The target is ecotin from Sorangium cellulosum.

Target sequence: MLLLTATLLATPASAYDVENLKPYPQTMNGKRRIVIDLPQLEHEDRARVEISFSKLLENSDCNHKWVSGTIKEGTIEGWGYPYWEVNSDGEIVSTLIGCGNTPTKTEPVFGAREMIRYNSKLPLVIYVPDGLDAAFRTFTTPGGFQTRS

Starting minibinder: QPRPYSDAEKESFRSINMNLPPDKGRLKLDDDGTLTFEDKDGNPKVLTPADVAFLLDAYDEYGDDADALVEFLESLN

This is the structural model for those sequences.
């Protein structure tokens, strides 16, 4: 006896139609397109996304380091299709402290950061130069407002 | 009632734009704060504050019903 289970169509992981990526070129100013799909949350007004860019640095010493450059918001065709553009030559800027016997390591080094609204209904589109990676993380609050009188 | 749109309202306009089929038209927010719908033929239609209130309420209720959103936006004159 063959049991046929009805296969429920899985809802798309993205909260936006992939066809709406069409206005976004695969490259812009020599930079490649990175698309980040934010999962749908119950309370997206209580969340934020921080974006950055990174570069892997081999033989990194104990000094604090960051990748030079900026992130700028733009939009395709004037308005309505937002994106972020990383402007960086990948130069690493470092403090100049003595490290003594601290061993070196391979680690990611990060650049400029932008805090943006959490909206799963928009693709998070970032144009990144070759040699750099897009980076992001989500901030959430454990609860609502607290008040004081 | 020509108040500036809030950041939350602007995000809603972007989300609505993302749900509109690219060949049906798009919402456009001008530098002076005017919201227009540019249809497939390039004809602009300015949304009044009442149109915007209806659009945001309809979007909250119907979500991703792109056909309903386009029908409303095309009805503006």
């Amino acid at each position: 006896m063959l049991l046929l289970t009805a296969t429920l169509l899985a809802t798309p992981a993205s909260a936006y139609d992939v066809e709406n990526l069409k206005p976004y070129p695969q490259t812009m100013n020599g930079k490649r397109r990175i698309v980040i799909d934010l999962p749908q949350l119950e309370h997206e007004d209580r969340a934020r996304v921080e974006i950055s860019f990174s570069k892997l640095l081999e033989n990194s010493d104990c000094n604090h380091k960051w990748v030079s450059g900026t992130i700028k918001e733009g939009t395709i065709e004037g308005w309505g299709y937002p994106y972020w553009e990383v402007n960086s030559d990948g130069e690493i800027v470092s403090t100049l402290i003595g490290c003594g016997n601290t061993p070196t390591k391979t680690e990611p080094v990060f650049g400029a950061r932008e805090m943006i609204r959490y909206n799963s209904k928009l693709p998070l589109v970032i144009y990144v130069p070759d040699g750099l990676d897009a980076a992001f993380r989500t901030f959430t609050t454990p609860g609502g407002f607290q008040t004081r009188s | 009632q020509p108040r500036p749109y809030s950041d939350a309202e602007k995000e809603s306009f972007r989300s609505i734009n993302m749900n509109l089929p690219p060949d049906k038209g798009r919402l456009k927010l001008d530098d002076d704060g005017t919201l227009t719908f540019e249809d497939k033929d390039g004809n602009p239609k300015v949304l009044t504050p009442a149109d915007v209130a209806f659009l945001l309420d309809a979007y909250d209720e119907y979500g991703d019903d792109a056909d309903a959103l386009v029908e409303f936006l095309e009805s503006l004159n």

All structures and binding effects described here are predicted by computation rather than measured in a laboratory.

## Step 1: Positions 27, 29 and 59

Problem: Should we prioritize a binder carrying Leu27 to Ser, Leu29 to Ile and Tyr59 to Ala?

Solution: No, predicted binding falls. In the starting binder's first strand, Leu29 rests against target Trp79 and Leu27 grazes it, while Tyr59 in the second helix meets target Lys121. The variant has no reliable pose. Lost hydrophobic surface may be responsible, but we cannot single out a substitution.

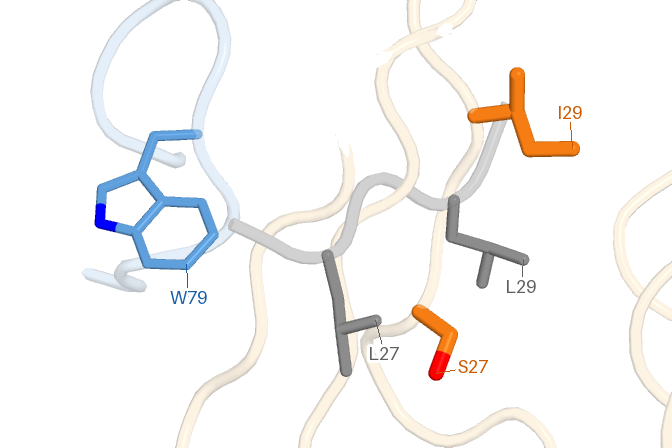
Binder Leu29 to Ile and Leu27 to Ser near target Trp79, with old side chains gray, new ones orange and target residues blue. The close-ups each come from a single predicted structure, whose polar contacts are dashed; a bond that most other predictions lack is treated as absent in the text.

## Step 2: Positions 20 and 27

Problem: Would swapping the starting design for one with Leu20 to Phe and Leu27 to Phe improve our hit?

Solution: Yes, a predicted improvement, and it becomes the current lead. Phe27 packs against target Trp79, which leucine only brushed, while loop residue Phe20 has no lasting target contact. Binder Arg14 trades some packing for hydrogen bonds to the backbone of target Trp79 and Gly80. Aromatic packing is a plausible cause, though neither substitution is tested alone.

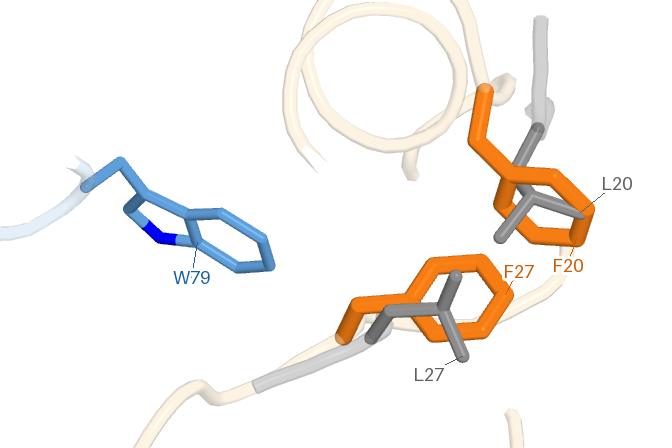
Binder Leu27 to Phe and Leu20 to Phe with target Trp79, the old binder overlaid on the new pose.

## Step 3: Position 10

Problem: Does Lys10 to Met, in the binder's first helix, represent an improvement?

Solution: Yes, predicted binding improves, and the current lead now includes Met10. Lysine had no stable target contact, whereas methionine lightly touches target Trp79. Binder Arg14 also gains a backbone hydrogen bond to target Tyr81. An uncharged, flexible side chain probably suits the edge of this aromatic patch.

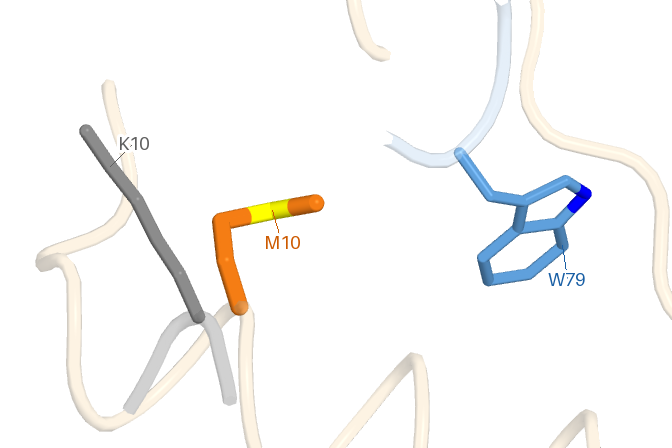
Binder Lys10 to Met beside target Trp79.

## Step 4: Position 11

Problem: Should Glu11 to Asp be a priority when choosing binders to make?

Solution: No, binding is predicted to fall. From the first helix, Glu11 forms a salt bridge with target Arg117 and a hydrogen bond to target Asn119. Aspartate keeps the bridge but loses the hydrogen bond, perhaps because the shorter side chain cannot reach both in this pose.

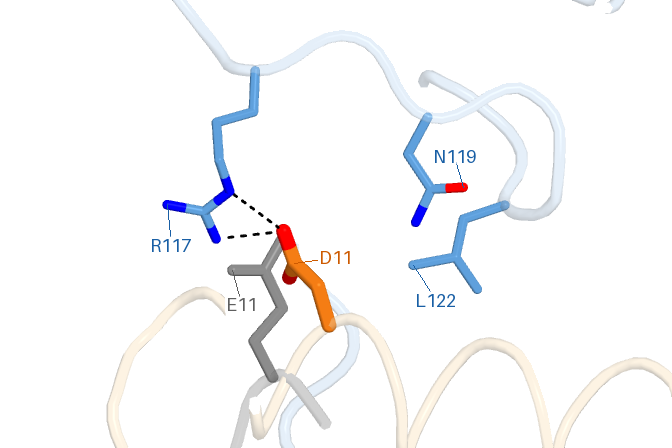
Binder Glu11 to Asp with target Arg117, Asn119 and Leu122.

## Step 5: Positions 11, 27 and 35

Problem: Would adopting Glu11 to Met, Phe27 to Trp and Leu35 to Arg improve our hit?

Solution: No, a large predicted setback, with no dependable pose. Methionine cannot replace the salt bridge to target Arg117. Binder Phe27 and second-strand Leu35 both lie against target Trp79, where extra bulk or a charge could disrupt packing. Any of these might contribute.

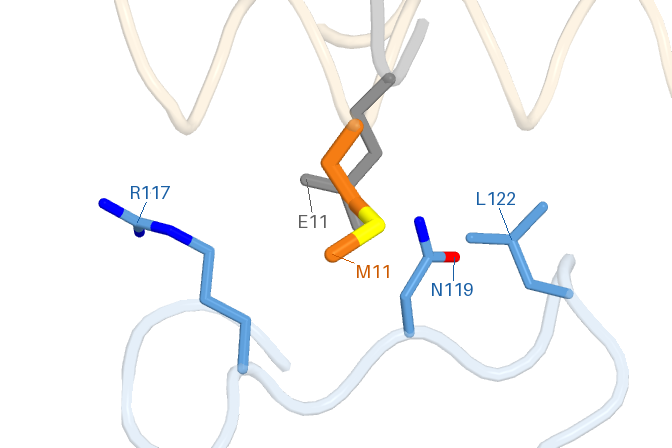
Binder Glu11 to Met with target Arg117, Asn119 and Leu122.

## Step 6: Positions 15, 29 and 35

Problem: Is a variant with Ser15 to Thr, Leu29 to Gln and Leu35 to Gly an improvement?

Solution: No, it is a major predicted regression, and its placement is uncertain. First-helix Ser15 hydrogen-bonds to target Asn119 and sits against Lys121, while both leucines cover target Trp79. Threonine keeps a hydroxyl, so stripping that hydrophobic cover seems the likelier cause, though it is not isolated.

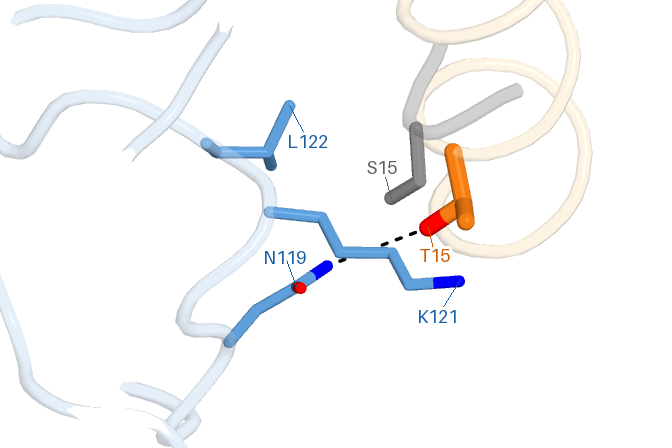
Binder Ser15 to Thr with target Asn119, Lys121 and Leu122.

## Step 7: Position 19

Problem: Should we prioritize Asn19 to Pro, at the end of the binder's first helix?

Solution: No, predicted binding falls sharply, and no credible pose emerges. Asn19 hydrogen-bonds to the backbone of target Lys121. Proline has no hydrogen-bond donor and may also distort the helix.

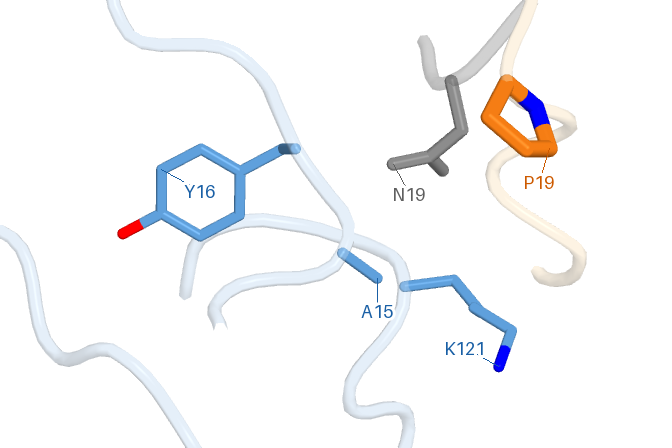
Binder Asn19 to Pro, overlaid on the earlier pose, with target Ala15, Tyr16 and Lys121.

## Step 8: Position 29

Problem: Would replacing the current lead with its Leu29 to Lys variant improve our hit?

Solution: No, the predicted setback is severe, and the complex cannot be modelled with confidence. Binder Leu29 lies against target Trp79, and lysine would put a charge into that nonpolar contact. As a lone substitution, this is more direct evidence that leucine matters here.

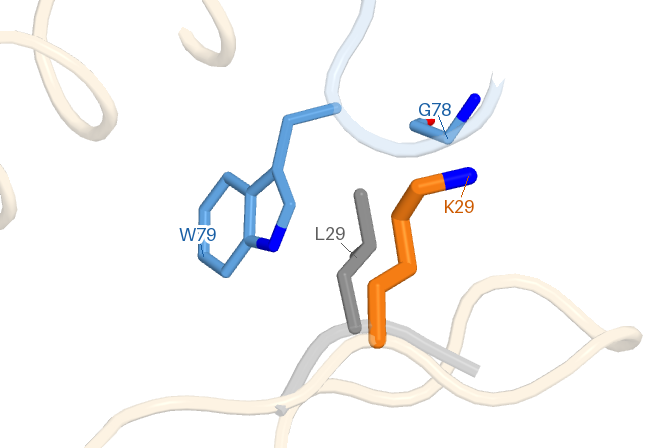
Binder Leu29 to Lys, overlaid on the earlier pose, with target Gly78 and Trp79.

## Step 9: Positions 11, 13 and 28

Problem: Do Glu11 to Asp, Phe13 to Leu and Lys28 to Gln together improve binding?

Solution: Yes, the predicted improvement is large, and all three enter the current lead. The pose shifts, and binder Asp11 now reaches both Arg117 and Asn119 of the target while packing against Leu122. Binder Arg3 gains a hydrogen bond to the target's Gly78 backbone, Ser12 to its Lys121, and Ser15 to the Lys121 backbone instead of Asn119. Binder Met18 leaves target Asn20 and Leu122.

Binder positions 13 and 28 only skim target Trp79, before and after. Since Asp11 alone was unfavorable, the gain apparently depends on the combination.

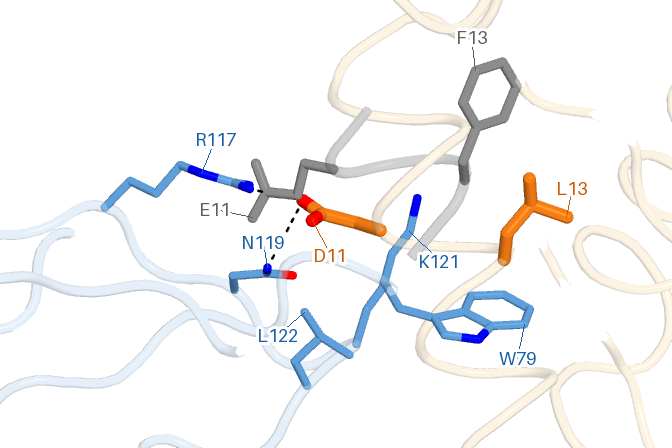
Binder Glu11 to Asp and Phe13 to Leu with target Trp79, Arg117, Asn119, Lys121 and Leu122.

## Step 10: Position 17

Problem: Does Asn17 to Ile, in the binder's first helix, deserve priority?

Solution: No, predicted binding drops steeply. Asn17 lies against target Trp79 and hydrogen-bonds to Tyr81, whereas isoleucine only packs against Tyr81. The pose moves, and a new salt bridge from binder Arg3 to target Glu73 does not compensate. Even among aromatic rings, a well-placed polar group appears valuable.

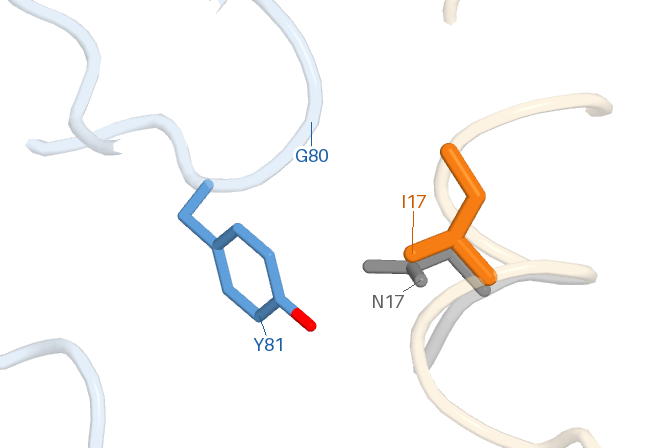
Binder Asn17 to Ile with target Gly80 and Tyr81, the old binder overlaid on the new pose.

## Step 11: Positions 3, 14 and 17

Problem: Would switching to Arg3 to Gln, Arg14 to Tyr and Asn17 to Phe improve our hit?

Solution: No, a heavy predicted setback that leaves the pose unresolved. Binder Arg3, in a loop, bonds to the target's Gly78 backbone, Arg14 to its Trp79 and Gly80 backbone, and Asn17 to its Tyr81. Aromatic replacements probably cannot reproduce this network, but the individual effects are unknown.

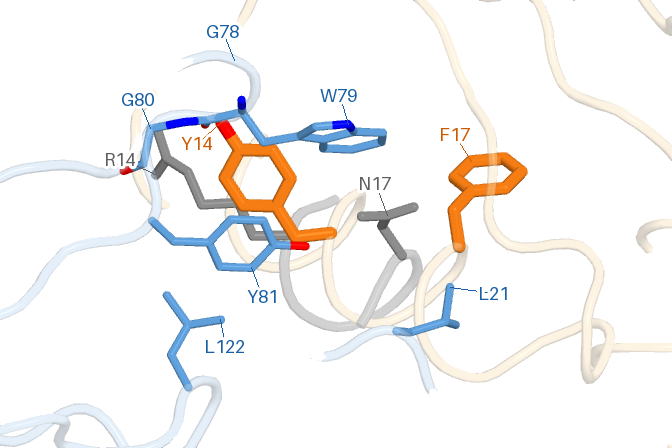
Binder Arg14 to Tyr and Asn17 to Phe, overlaid on the earlier pose, with target residues including Trp79, Gly80 and Tyr81.

## Step 12: Position 20

Problem: Does Phe20 to Glu, in a binder loop, represent an improvement?

Solution: No, it is a large predicted regression with no trustworthy pose. Phe20 has no persistent target contact, so the contacts do not explain this. A hydrophobic residue here may support the binder's own fold.

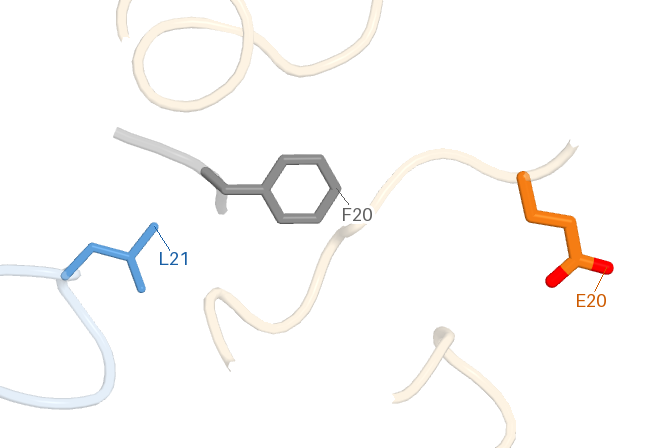
Binder Phe20 to Glu, overlaid on the earlier pose, with target Leu21.

## Step 13: Positions 12, 18 and 27

Problem: Should we prioritize Ser12 to Asp, Met18 to Lys and Phe27 to Gln?

Solution: No, predicted binding falls a long way, and no convincing pose remains. Binder Ser12 hydrogen-bonds to target Lys121, Met18 nestles among target Pro23, Tyr24, Tyr81 and Pro123, and Phe27 covers target Trp79. Making both hydrophobic contacts polar is a likely cause, although Asp12 may contribute.

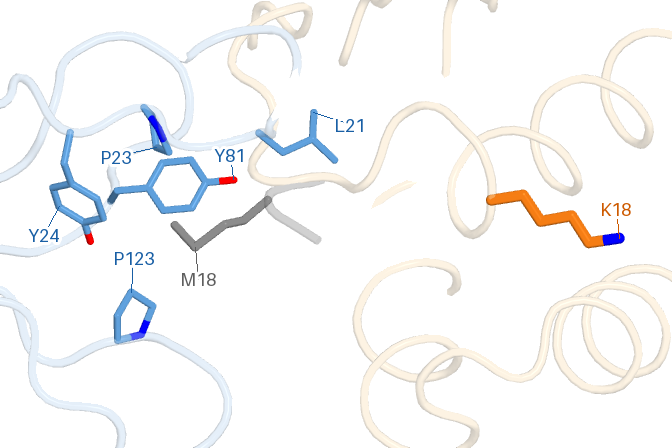
Binder Met18 to Lys, overlaid on the earlier pose, with target Leu21, Pro23, Tyr24, Tyr81 and Pro123.

## Step 14: Positions 8, 12 and 29

Problem: Would exchanging the current lead for one with Ala8 to Arg, Ser12 to Gln and Leu29 to Val improve our hit?

Solution: No, a major predicted setback. Binder Ala8 grazed target Lys121 and Ser12 bonded to it, but neither replacement holds a target contact. Val29 still meets target Trp79, yet the pose shifts and binder Met18 leaves target Pro23 and Tyr24. Longer side chains near Lys121, one positively charged, may displace the helix, though valine could share responsibility.

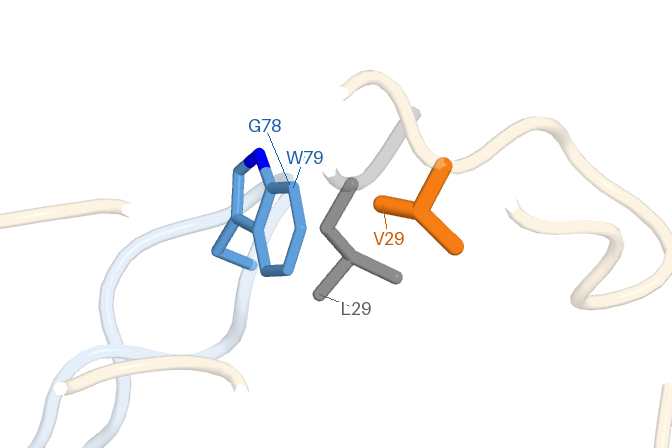
Binder Leu29 to Val with target Gly78 and Trp79.

## Step 15: Position 10

Problem: Is Met10 to Asp an improvement in binding?

Solution: No, the predicted regression is large. Binder Met10 brushes target Trp79, and aspartate loses that touch. So light a contact hardly explains the whole drop, but methionine outperforms both lysine and aspartate, suggesting that charge is unwelcome here.

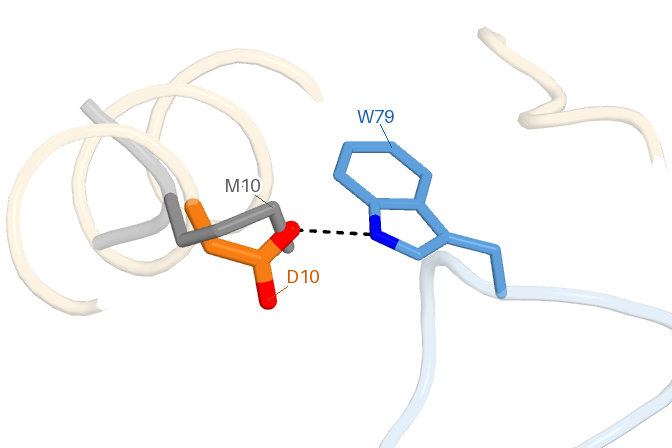
Binder Met10 to Asp with target Trp79, the old binder overlaid on the new pose.

## Step 16: Position 22

Problem: Should Pro22 to His, in a binder loop, be prioritized?

Solution: No, predicted binding falls. Proline's faint contact with target Asn20 disappears. Binder Ser12 and Ser15 lose their hydrogen bonds to target Lys121, although Asn19 gains one and Ser15 returns to target Asn119. Proline's rigidity may help position the neighboring helix.

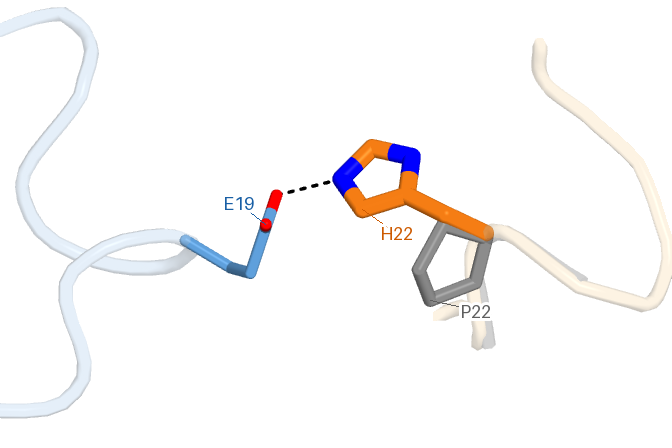
Binder Pro22 to His with target Glu19, the old binder overlaid on the new pose.

## Step 17: Positions 14, 22 and 59

Problem: Would a variant with Arg14 to Val, Pro22 to His and Tyr59 to Gln improve our hit?

Solution: No, a large predicted setback. Binder Val14 still packs against target Tyr81 and Leu122 but loses arginine's hydrogen bonds, and the pose shifts. Binder positions 22 and 59 remain marginal contacts. Losing Arg14 probably matters, but His22 is unfavorable alone, so we cannot apportion the effect.

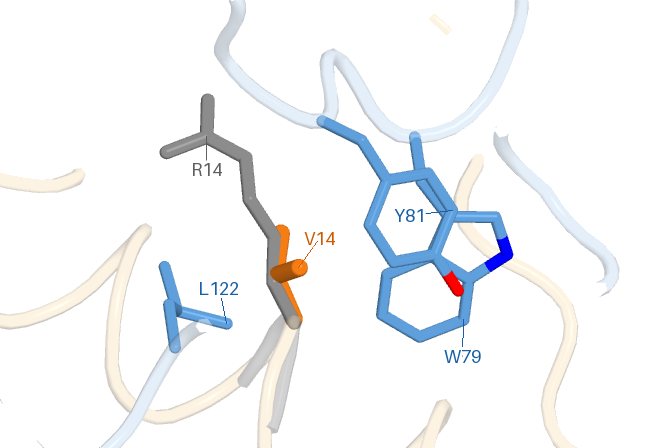
Binder Arg14 to Val with target Trp79, Tyr81 and Leu122, the old binder overlaid on the new pose.

## What this target wants

The best design comes from step 9 and carries Lys10 to Met, Glu11 to Asp, Phe13 to Leu, Leu20 to Phe, Leu27 to Phe and Lys28 to Gln. It is predicted to bind far better than the start, with a confidently modelled interface.

Final sequence: QPRPYSDAEMDSLRSINMNFPPDKGRFQLDDDGTLTFEDKDGNPKVLTPADVAFLLDAYDEYGDDADALVEFLESLN

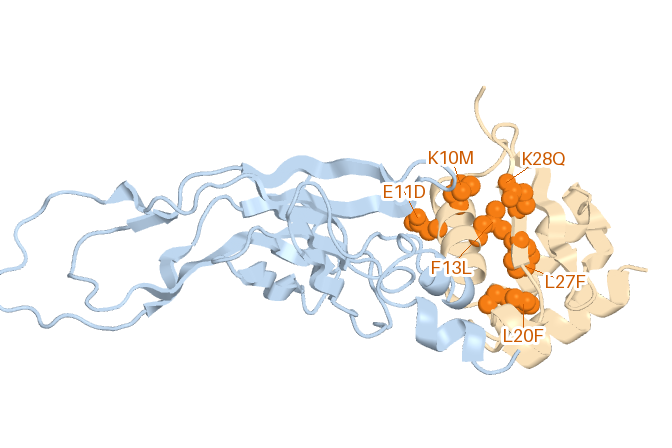
The final complex, with the target pale blue, the binder pale orange and side chains that differ from the start as orange spheres.

The predictions favor hydrophobic cover for target Trp79, supplied by binder Phe27, Leu29 and Leu35 with Met10 at the edge. They also favor keeping binder Met18 among the target's Pro23, Tyr24, Tyr81 and Pro123.

Polar contacts complete the interface. Binder Arg3 and Arg14 bond to the target backbone from Gly78 to Gly80, Asn17 bonds to target Tyr81, and the small Ser12 and Ser15 engage target Lys121. Position 11 suits an acid that reaches both Arg117 and Asn119 on the target, with aspartate favored only alongside the other step 9 substitutions.

The predictions argue against charge at binder positions 10, 20 and 29, proline at 19, histidine at 22, and trading the hydrogen bonds of Asn17 or Arg14 for hydrophobic packing alone.